# Fitting a nanobody to a DUF433 domain-containing protein

The surface covered by this binder was a mostly helical face of a bacterial DUF433 domain-containing protein, where glutamates lay among tyrosines and aliphatic side chains. The binder was a 123-residue nanobody (VHH), numbered here sequentially rather than by an antibody scheme. All structures and outcomes below were computed, so they are plausible predictions that no measurement has verified.

Target sequence: MTTTIDIGTLIVKTPDTCGGRPRIANRRLSVQQIAVLYTREKLSPEEIKEEYDGLTLAEVHAALAYYYANTEQIETYLAQEKAEYDRAVAEYRKNQQL

Starting nanobody: EVQLVESGGGLVKPGGSLRLSCAASGFSIDYLTLAWFRQAPGKEREFVSAINRYGRTRYADSVKGRFTISRDNAKNSLYLQMNSLRAEDTAVYYCAAKWGNSDDVDESYFEVWGQGTLVTVSS

Here is the predicted structure of the unmutated complex.
Amino acid sequence: MTTTIDIGTLIVKTPDTCGGRPRIANRRLSVQQIAVLYTREKLSPEEIKEEYDGLTLAEVHAALAYYYANTEQIETYLAQEKAEYDRAVAEYRKNQQL
Amino acid sequence: EVQLVESGGGLVKPGGSLRLSCAASGFSIDYLTLAWFRQAPGKEREFVSAINRYGRTRYADSVKGRFTISRDNAKNSLYLQMNSLRAEDTAVYYCAAKWGNSDDVDESYFEVWGQGTLVTVSS
């Protein structure tokens, strides 16, 4: 039996997974993480695929396409997460001084 | 309040098992590398195990095959299953967190630390 994959189904958003953010279907791997590996850590799509058992190149490229189609949104998520973590570290360090 | 809180330590006989837990509050562990370190009396703190945000694990040679690290992001928690415990495993165990996926497990890269839980392995 031969089936055609609708590539639009490879990326999903669900409220209870990855904070409702875009992710690979049936995995806890978000578009933004794949974007970080590609844009900042400079891994090739093949290297990204090799980091996760069962991940396909189709899924990696779908995530990258989603990222480039929605760059401002994804980058805002990343900035918010880093800012939140940095505030947590600052609060933690302040509490250690008391 | 931002903190990591370890639990599950105690007294156990050689060959026994314990499961340590580490609960994060005030921040999410979703995008962090998490690790266990331990410090025996009179010794420097040493690396035990780490797990990155995607589930890849690392272990110190002294604990490979006996300890299993895991994380549960939905519960904002880190765990260490310790089997086949030995007297040399006696230590205060700390959980710690750092940003990102870096493979470097040197303790200087970890930014948030728990207060520790004591594990004593004795007859």
């Amino acid at each position: 039996m031969t089936t055609t994959i609708d590539i639009g189904t490879l990326i999903v958003k669900t409220p209870d997974t990855c904070g409702g953010r875009p992710r690979i279907a049936n995995r806890r791997l978000s578009v933004q993480q794949i974007a970080v590996l590609y844009t900042r850590e400079k891994l090739s799509p093949e290297e990204i695929k090799e980091e996760y058992d069962g991940l396909t190149l189709a899924e990696v490229h779908a995530a990258l396409a989603y990222y480039y189609a929605n760059t401002e949104q994804i980058e805002t998520y990343l900035a918010q997460e880093k800012a939140e973590y940095d505030r947590a570290v600052a609060e933690y360090r302040k509490n250690q001084q008391l | 309040e931002v903190q990591l809180v370890e639990s599950g330590g105690g007294l156990v006989k050689p060959g026994g098992s314990l499961r340590l837990s580490c609960a994060a509050s005030g921040f999410s562990i979703d995008y962090l590398t998490l690790a266990w370190f331990r410090q025996a009396p009179g010794k420097e703190r040493e690396f035990v195990s780490a797990i990155n945000r995607y589930g890849r694990t690392r272990y110190a040679d002294s604990v490979k095959g006996r300890f299993t690290i895991s994380r549960d992001n939905a519960k904002n928690s880190l765990y260490l299953q310790m089997n086949s415990l030995r007297a040399e495993d006696t230590a205060v165990y700390y959980c710690a967190a750092k940003w990102g996926n870096s493979d470097d497990v040197d303790e200087s890269y970890f930014e948030v630390w728990g207060q520790g839980t004591l594990v004593t392995v004795s007859s």

At the outset, binder Y31, L32 and W99 sat against the target stretch from E81 to Y85. Binder V2, F27 and residues 111 to 113 extended the coverage as far as target R93, while binder R56 paired with target E51. Each round began from the best design so far, called the parent.

## Round 1: positions 27 and 31

Carrying F to Y at position 27 and Y to N at position 31, both in CDR1, the nanobody was predicted to bind worse than the parent.

Binder Y27 kept target A88 and added Y85. Binder N31 still hydrogen-bonded to target E81 but no longer packed against it, and binder V2 lost target E91. Removing the ring at 31 may have been the cost, though neither substitution was tested alone. Both were dropped.

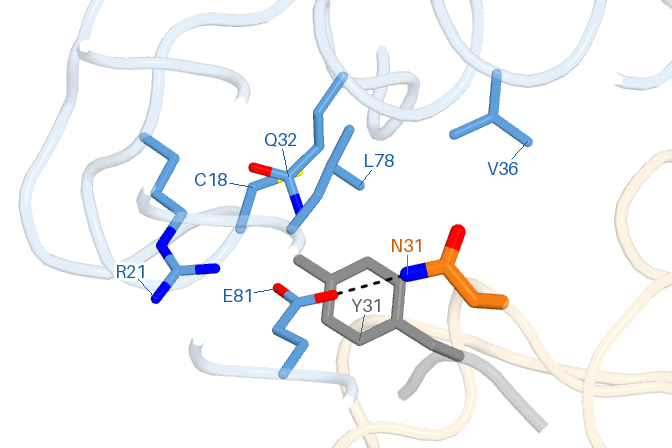
Y to N at position 31 near target Q32, V36, L78 and E81, with the old side chain gray, the new one orange and target residues blue. Here and below, any dashes link polar atoms that lie close in one sampled model; the text goes by what most predictions agree on, which may be fewer bonds.

## Round 2: positions 31 and 54

Next to the parent, the variant with Y to F at position 31 and Y to P at position 54 bound better in the model.

Binder F31 gave up the hydrogen bond to target E81 and settled among Q32, Q33, V36, L78 and E81. In CDR2, where tyrosine had only grazed target Y52, proline met L37, L43 and E51. Binder D30 also gained a salt bridge to target R28. Broader packing probably outweighed the lost bond, but the credit belongs to the pair, and both were carried forward.

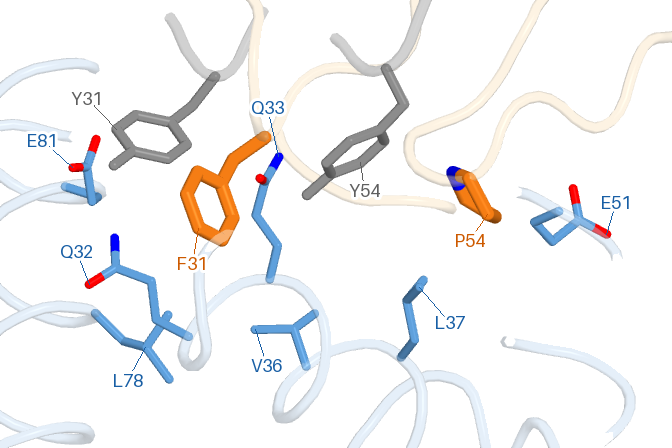
Y to F at position 31 and Y to P at position 54, with target Q32, Q33, V36, L37, E51, L78 and E81.

## Round 3: position 101

The variant with N to S at position 101 behaved, by prediction, about like the parent. This CDR3 asparagine had both hydrogen-bonded to target E41 and rested against it. Serine kept only the bond, which suggests that the lost packing mattered little. The parent stayed.

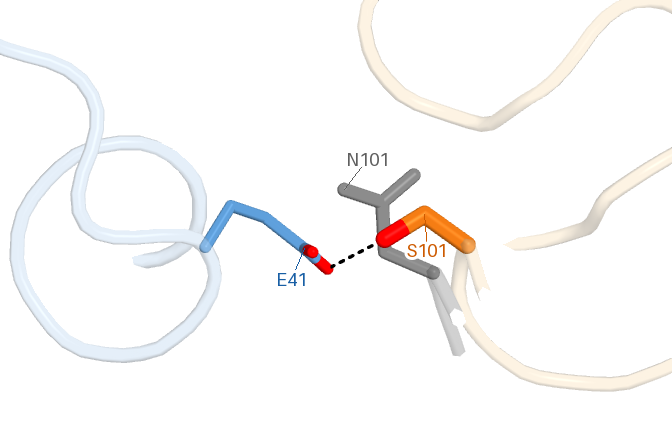
N to S at position 101 beside target E41.

## Round 4: position 112

With V to L at position 112, the computed interaction roughly matched the parent's. At the end of CDR3, valine had touched target Y92, and the longer leucine also reached Y85 and V89. Binder W99 added a backbone hydrogen bond with target Y85. The extra contacts brought no clear benefit, and valine was retained.

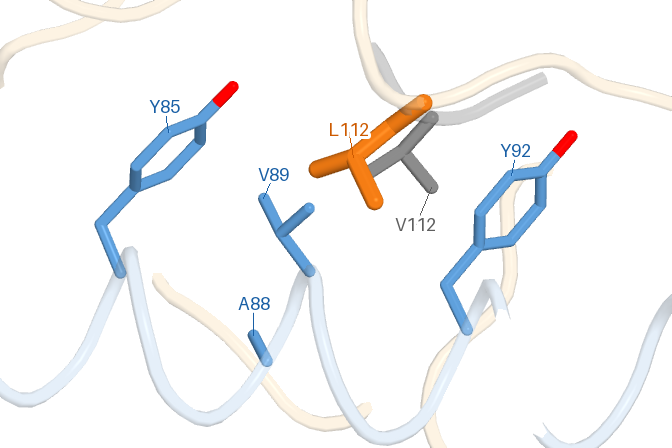
V to L at position 112 with target Y85, A88, V89 and Y92.

## Round 5: positions 54 and 98

This round combined P to Y at position 54 with K to R at position 98, and predicted binding worsened.

Proline's contacts with target L37, L43 and E51 gave way to tyrosine packing against Q33 and L37 and bonding to the Q33 backbone. Binder F31 lost target V36 and L78, and binder R53 lost V36 too. In CDR3, either residue at 98 only skimmed target Y85. The tyrosine may have displaced its neighbours, although its effect was not isolated. Neither substitution was kept.

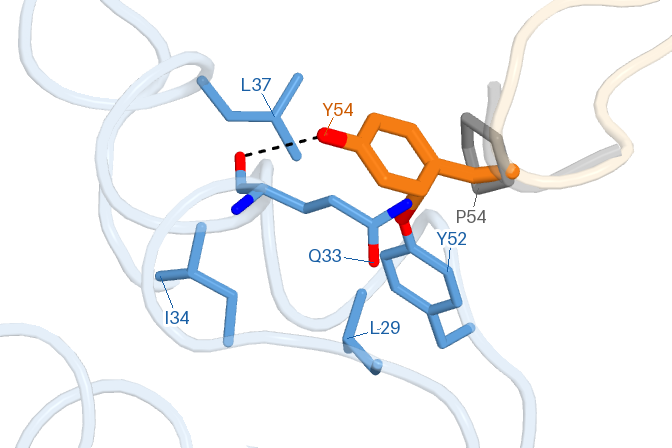
P to Y at position 54 near target Q33, L37 and Y52, with the old binder laid onto the new pose.

## Round 6: position 56

Following R to K at position 56, the nanobody was expected to bind about as tightly as the parent. The CDR2 arginine had formed a salt bridge with target E51, whereas lysine hardly reached it. That bridge therefore seemed dispensable, at least with a positive charge still present. The parent was unchanged.

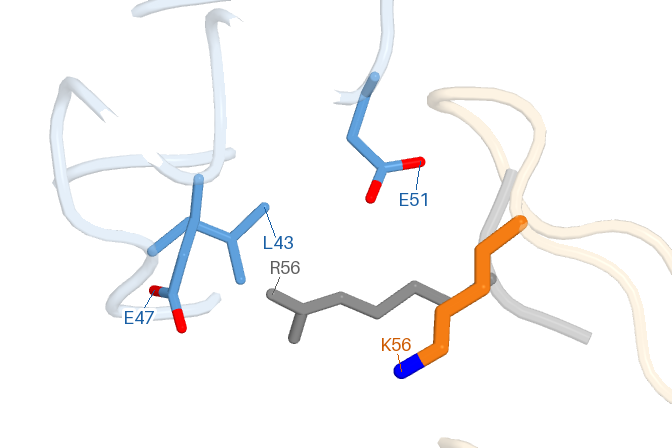
R to K at position 56 with target L43, E47 and E51.

## Round 7: positions 30 and 111

Carrying D to H at position 30 and E to Y at position 111, the nanobody was predicted to bind far worse than the parent.

Binder D30 in CDR1 had paired with target R28, while binder E111 in CDR3 had hydrogen-bonded to target Y85 and lain against Y85 and V89. The variant could not be placed reliably on the target, leaving no new contacts to interpret. Either replacement of an acid by a ring, or both, could have been responsible. The pair was discarded.

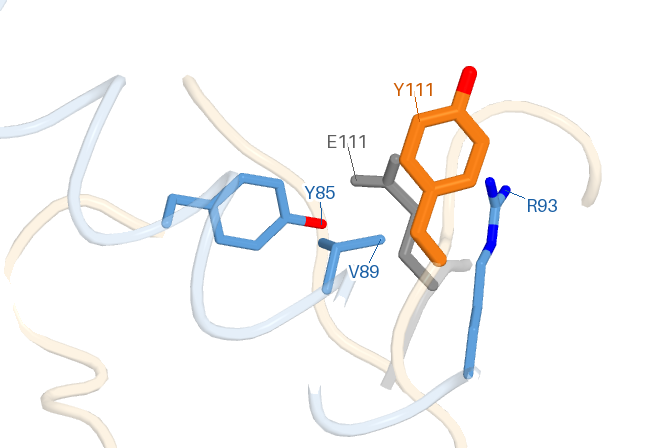
E to Y at position 111 with target Y85, V89 and R93.

## Round 8: position 112

Compared with the parent, the variant with V to I at position 112 bound about equally well in the model. Isoleucine kept target Y92 and added V89, while the bridge between binder D30 and target R28 disappeared. As with leucine, a larger hydrophobic side chain offered no net gain and was not adopted.

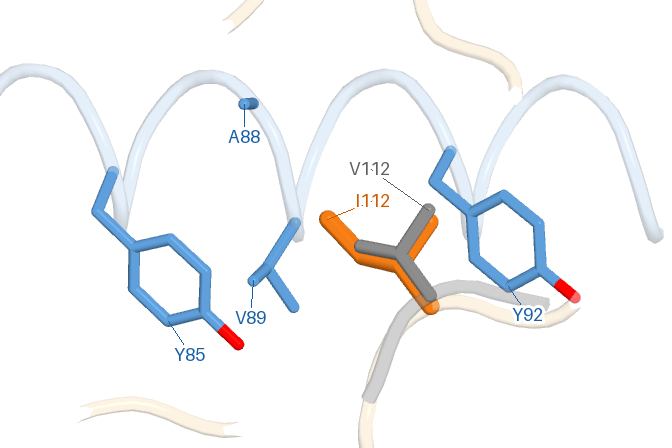
V to I at position 112 with target Y85, A88, V89 and Y92.

## Round 9: positions 99 and 101

The variant with W to E at position 99 and N to K at position 101 behaved as a weaker binder in the prediction.

Tryptophan had spanned target E81, K82 and Y85. Glutamate formed a salt bridge with K82 and still touched Y85, but lost E81. Binder K101 scarcely met target E41, giving up asparagine's hydrogen bond, and binder D30 lost its bridge to target R28. Complementary charges apparently could not replace the combined losses, so the parent stood.

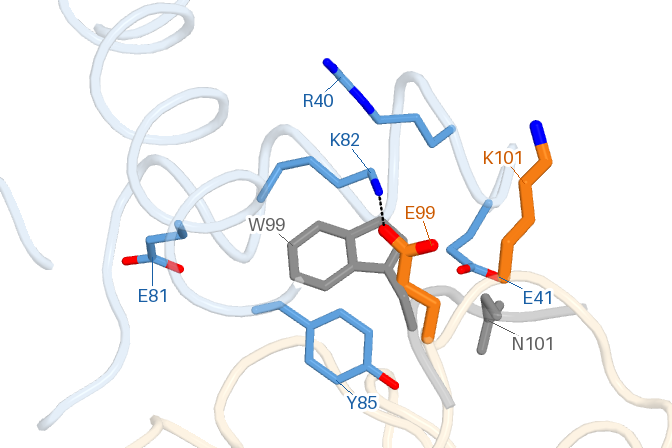
W to E at position 99 and N to K at position 101, with target R40, E41, E81, K82 and Y85.

## Round 10: position 101

With N to Y at position 101, the computed interaction was stronger than the parent's.

Asparagine had engaged only target E41. Tyrosine lay across V36, L37 and E41 and hydrogen-bonded to Q33. Binder R53 moved from target V36 and E41 to L43 and E51, switching its salt bridge to E51, and binder P54 lost target L37. A ring with a polar tip probably suited this partly hydrophobic, partly polar patch. The variant became the parent.

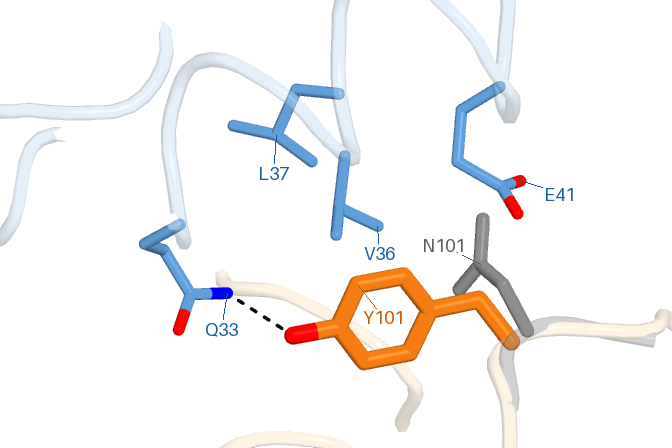
N to Y at position 101 with target Q33, V36, L37 and E41.

## Round 11: positions 101 and 111

Here the substitutions were Y to N at position 101 and E to Q at position 111, and predicted binding declined. Binder N101 fell back to target E41 alone, while binder Q111 preserved glutamate's contacts with target Y85 and V89. Given round 10, losing the tyrosine was the likely cause, and the effect of neutralizing 111 remained unclear. Both were dropped.

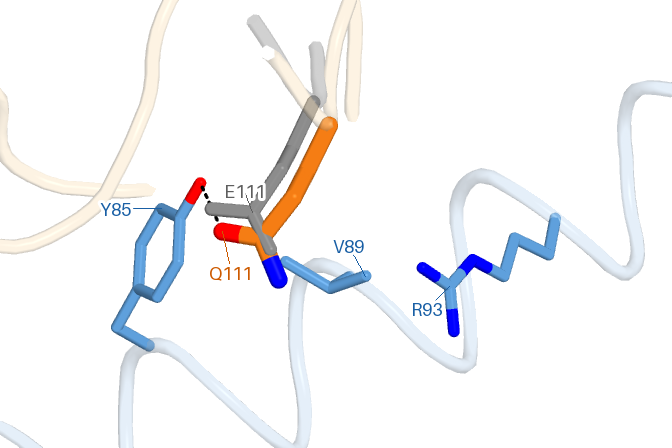
E to Q at position 111 with target Y85, V89 and R93.

## Round 12: position 112

After V to D at position 112, the nanobody was expected to hold the target about as tightly as the parent.

Aspartate still rested on target Y92. Binder V2 lost target A88, E91 and Y92, but binder Q3 picked up A88, binder F27 met target Y85, and binder S28 hydrogen-bonded to target E81. This end of the interface seemed able to rearrange around a charge. Valine stayed.

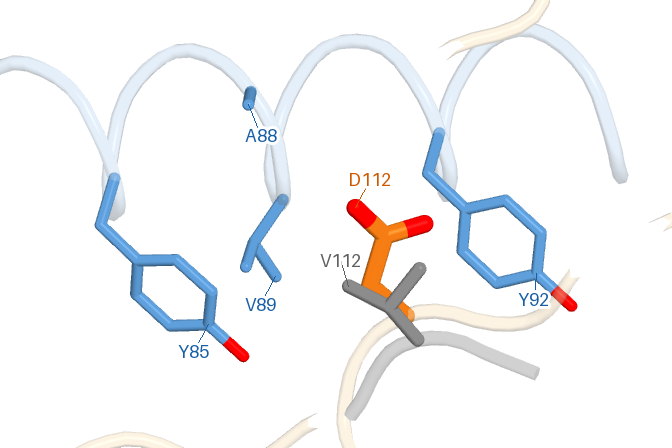
V to D at position 112 with target Y85, A88, V89 and Y92.

## Round 13: position 32

Carrying L to W at position 32, the nanobody was predicted to bind far worse than the parent.

The CDR1 leucine had sat against target Y85. Tryptophan also reached A88, but the whole nanobody shifted. Binder F31 lost target Q32, Q33 and V36, and binder D103 approached the like-charged target E51. New links from binder G26 and R53 to target R87 and E81, respectively, did not compensate. The indole was probably too bulky for the original fit and was rejected.

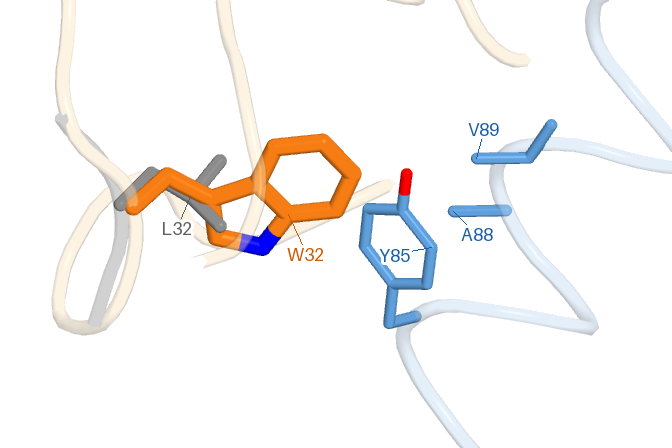
L to W at position 32 near target Y85, A88 and V89, with the old binder laid onto the new pose.

## Round 14: position 99

Next to the parent, the variant with W to E at position 99 bound far worse in the model.

Glutamate retained target Y85, adding a backbone hydrogen bond, but lost E81 and K82. The binder moved, taking its F31 from target Q32, Q33 and V36 toward R21. Binder R53 paired with target E81 but also neared the positive R21. Tryptophan's broad face likely helped fix the nanobody's orientation, and it was retained.

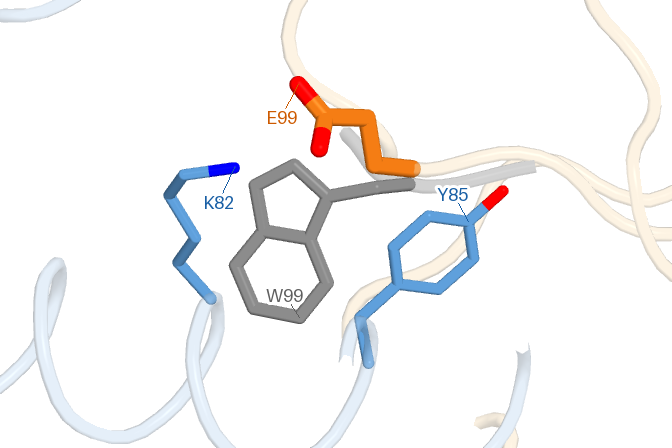
W to E at position 99 near target K82 and Y85, with the old binder laid onto the new pose.

## Round 15: position 101

The variant with Y to D at position 101 behaved as a severely compromised binder in the prediction.

Aspartate lost target Q33, V36 and L37 and put a negative charge against E41. Binder R53 also lost target L43 and E51, salt bridge included. Since neutral serine had earlier matched asparagine, repulsion plausibly added to the cost of removing the ring. Tyrosine stayed.

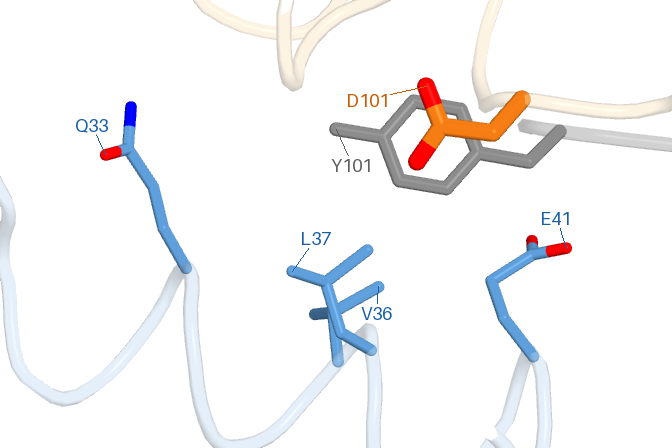
Y to D at position 101 with target Q33, V36, L37 and E41.

## Round 16: position 55

With G to K at position 55, the nanobody formed a stronger computed interaction than the parent.

The CDR2 glycine had only brushed target E51. Lysine packed against E51, made a backbone hydrogen bond with it, bonded to the backbone of target E50 and formed a salt bridge with target D53. Binder F27 also gained target Y85. A long, positive side chain appeared well matched to this acidic stretch, and it was carried forward.

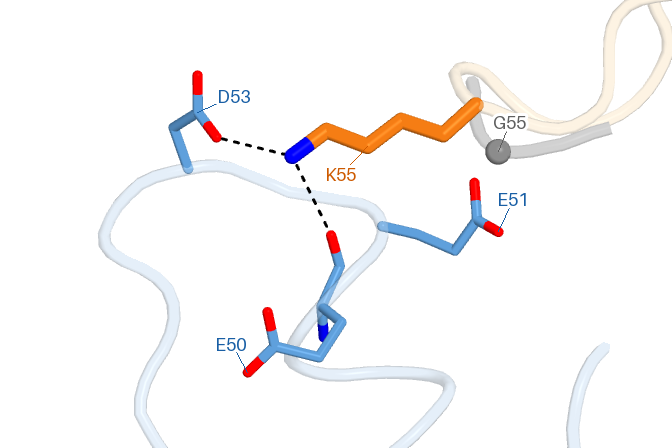
G to K at position 55 with target E50, E51 and D53.

## Round 17: position 54

The substitution here was P to V at position 54, and predicted binding fell sharply.

Proline by now lay against target Y52, and valine touched both Y52 and L37. Binder R53 and Y101 gained target V36 and R40, respectively, but binder F27, D30 and F31 lost their respective contacts with target Y85, R28 and V36. The local contacts did not explain the drop. Proline's rigidity may have supported the wider fit, consistent with round 5. The parent stood.

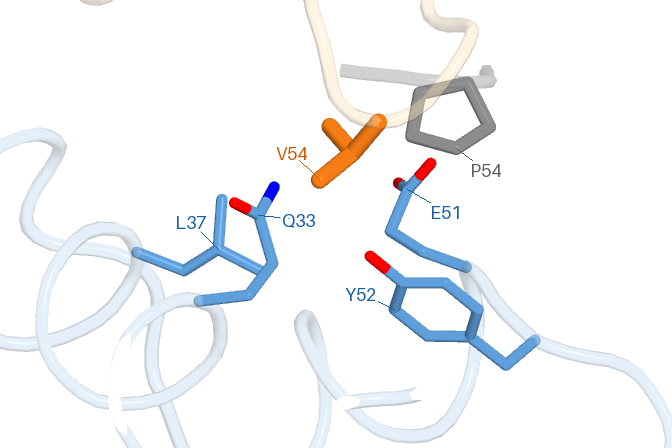
P to V at position 54 with target Q33, L37, E51 and Y52.

## Round 18: position 53

Following R to G at position 53, the nanobody was expected to bind far less tightly.

This CDR2 arginine had covered target L37, L43 and E51 and formed a salt bridge with E51. Glycine made no lasting contact, and binder F27 lost target Y85. Binder P54 reached target L37 and E51, and binder R56 paired with target E41, but these apparently could not replace arginine's reach and charge. The substitution was discarded.

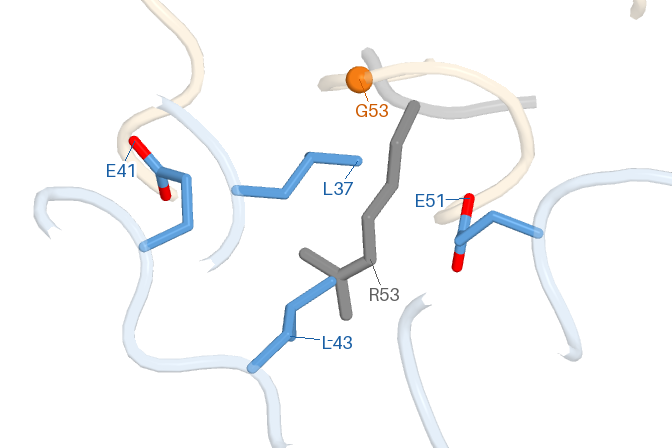
R to G at position 53 with target L37, E41, L43 and E51.

## The resulting design and what the target wants

The best design came from round 16. It carried Y to F at position 31, Y to P at position 54, G to K at position 55 and N to Y at position 101. Its predicted binding was far better than the starting nanobody's, and its interface was modelled with confidence.

Final nanobody: EVQLVESGGGLVKPGGSLRLSCAASGFSIDFLTLAWFRQAPGKEREFVSAINRPKRTRYADSVKGRFTISRDNAKNSLYLQMNSLRAEDTAVYYCAAKWGYSDDVDESYFEVWGQGTLVTVSS

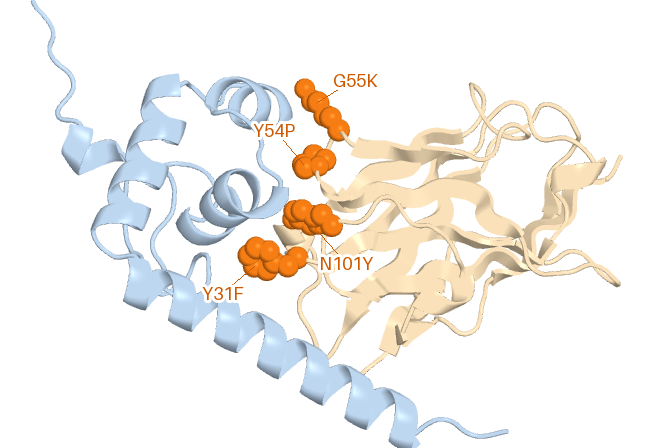
The final complex, with the target pale blue, the binder pale orange and side chains that differ from the start as orange spheres.

The predictions favored aromatic binder residues on the target's helices: F31 between target V36, L78 and their polar neighbours, W99 across target E81, K82 and Y85, and Y101 by target Q33, L37 and E41. In CDR2 they favored long, positive side chains at 53 and 55, facing target E51 and D53, with proline between them. Binder D30 and E111 looked worth preserving, although neither was changed alone.

Binder position 112 tolerated leucine, isoleucine and aspartate, and 56 accepted lysine. The predictions argued against tryptophan's bulk at 32, acids at 99 or 101, valine at 54 and removal of the side chain at 53. An added contact was no guarantee of better predicted binding, especially when CDR1 lost its hold elsewhere.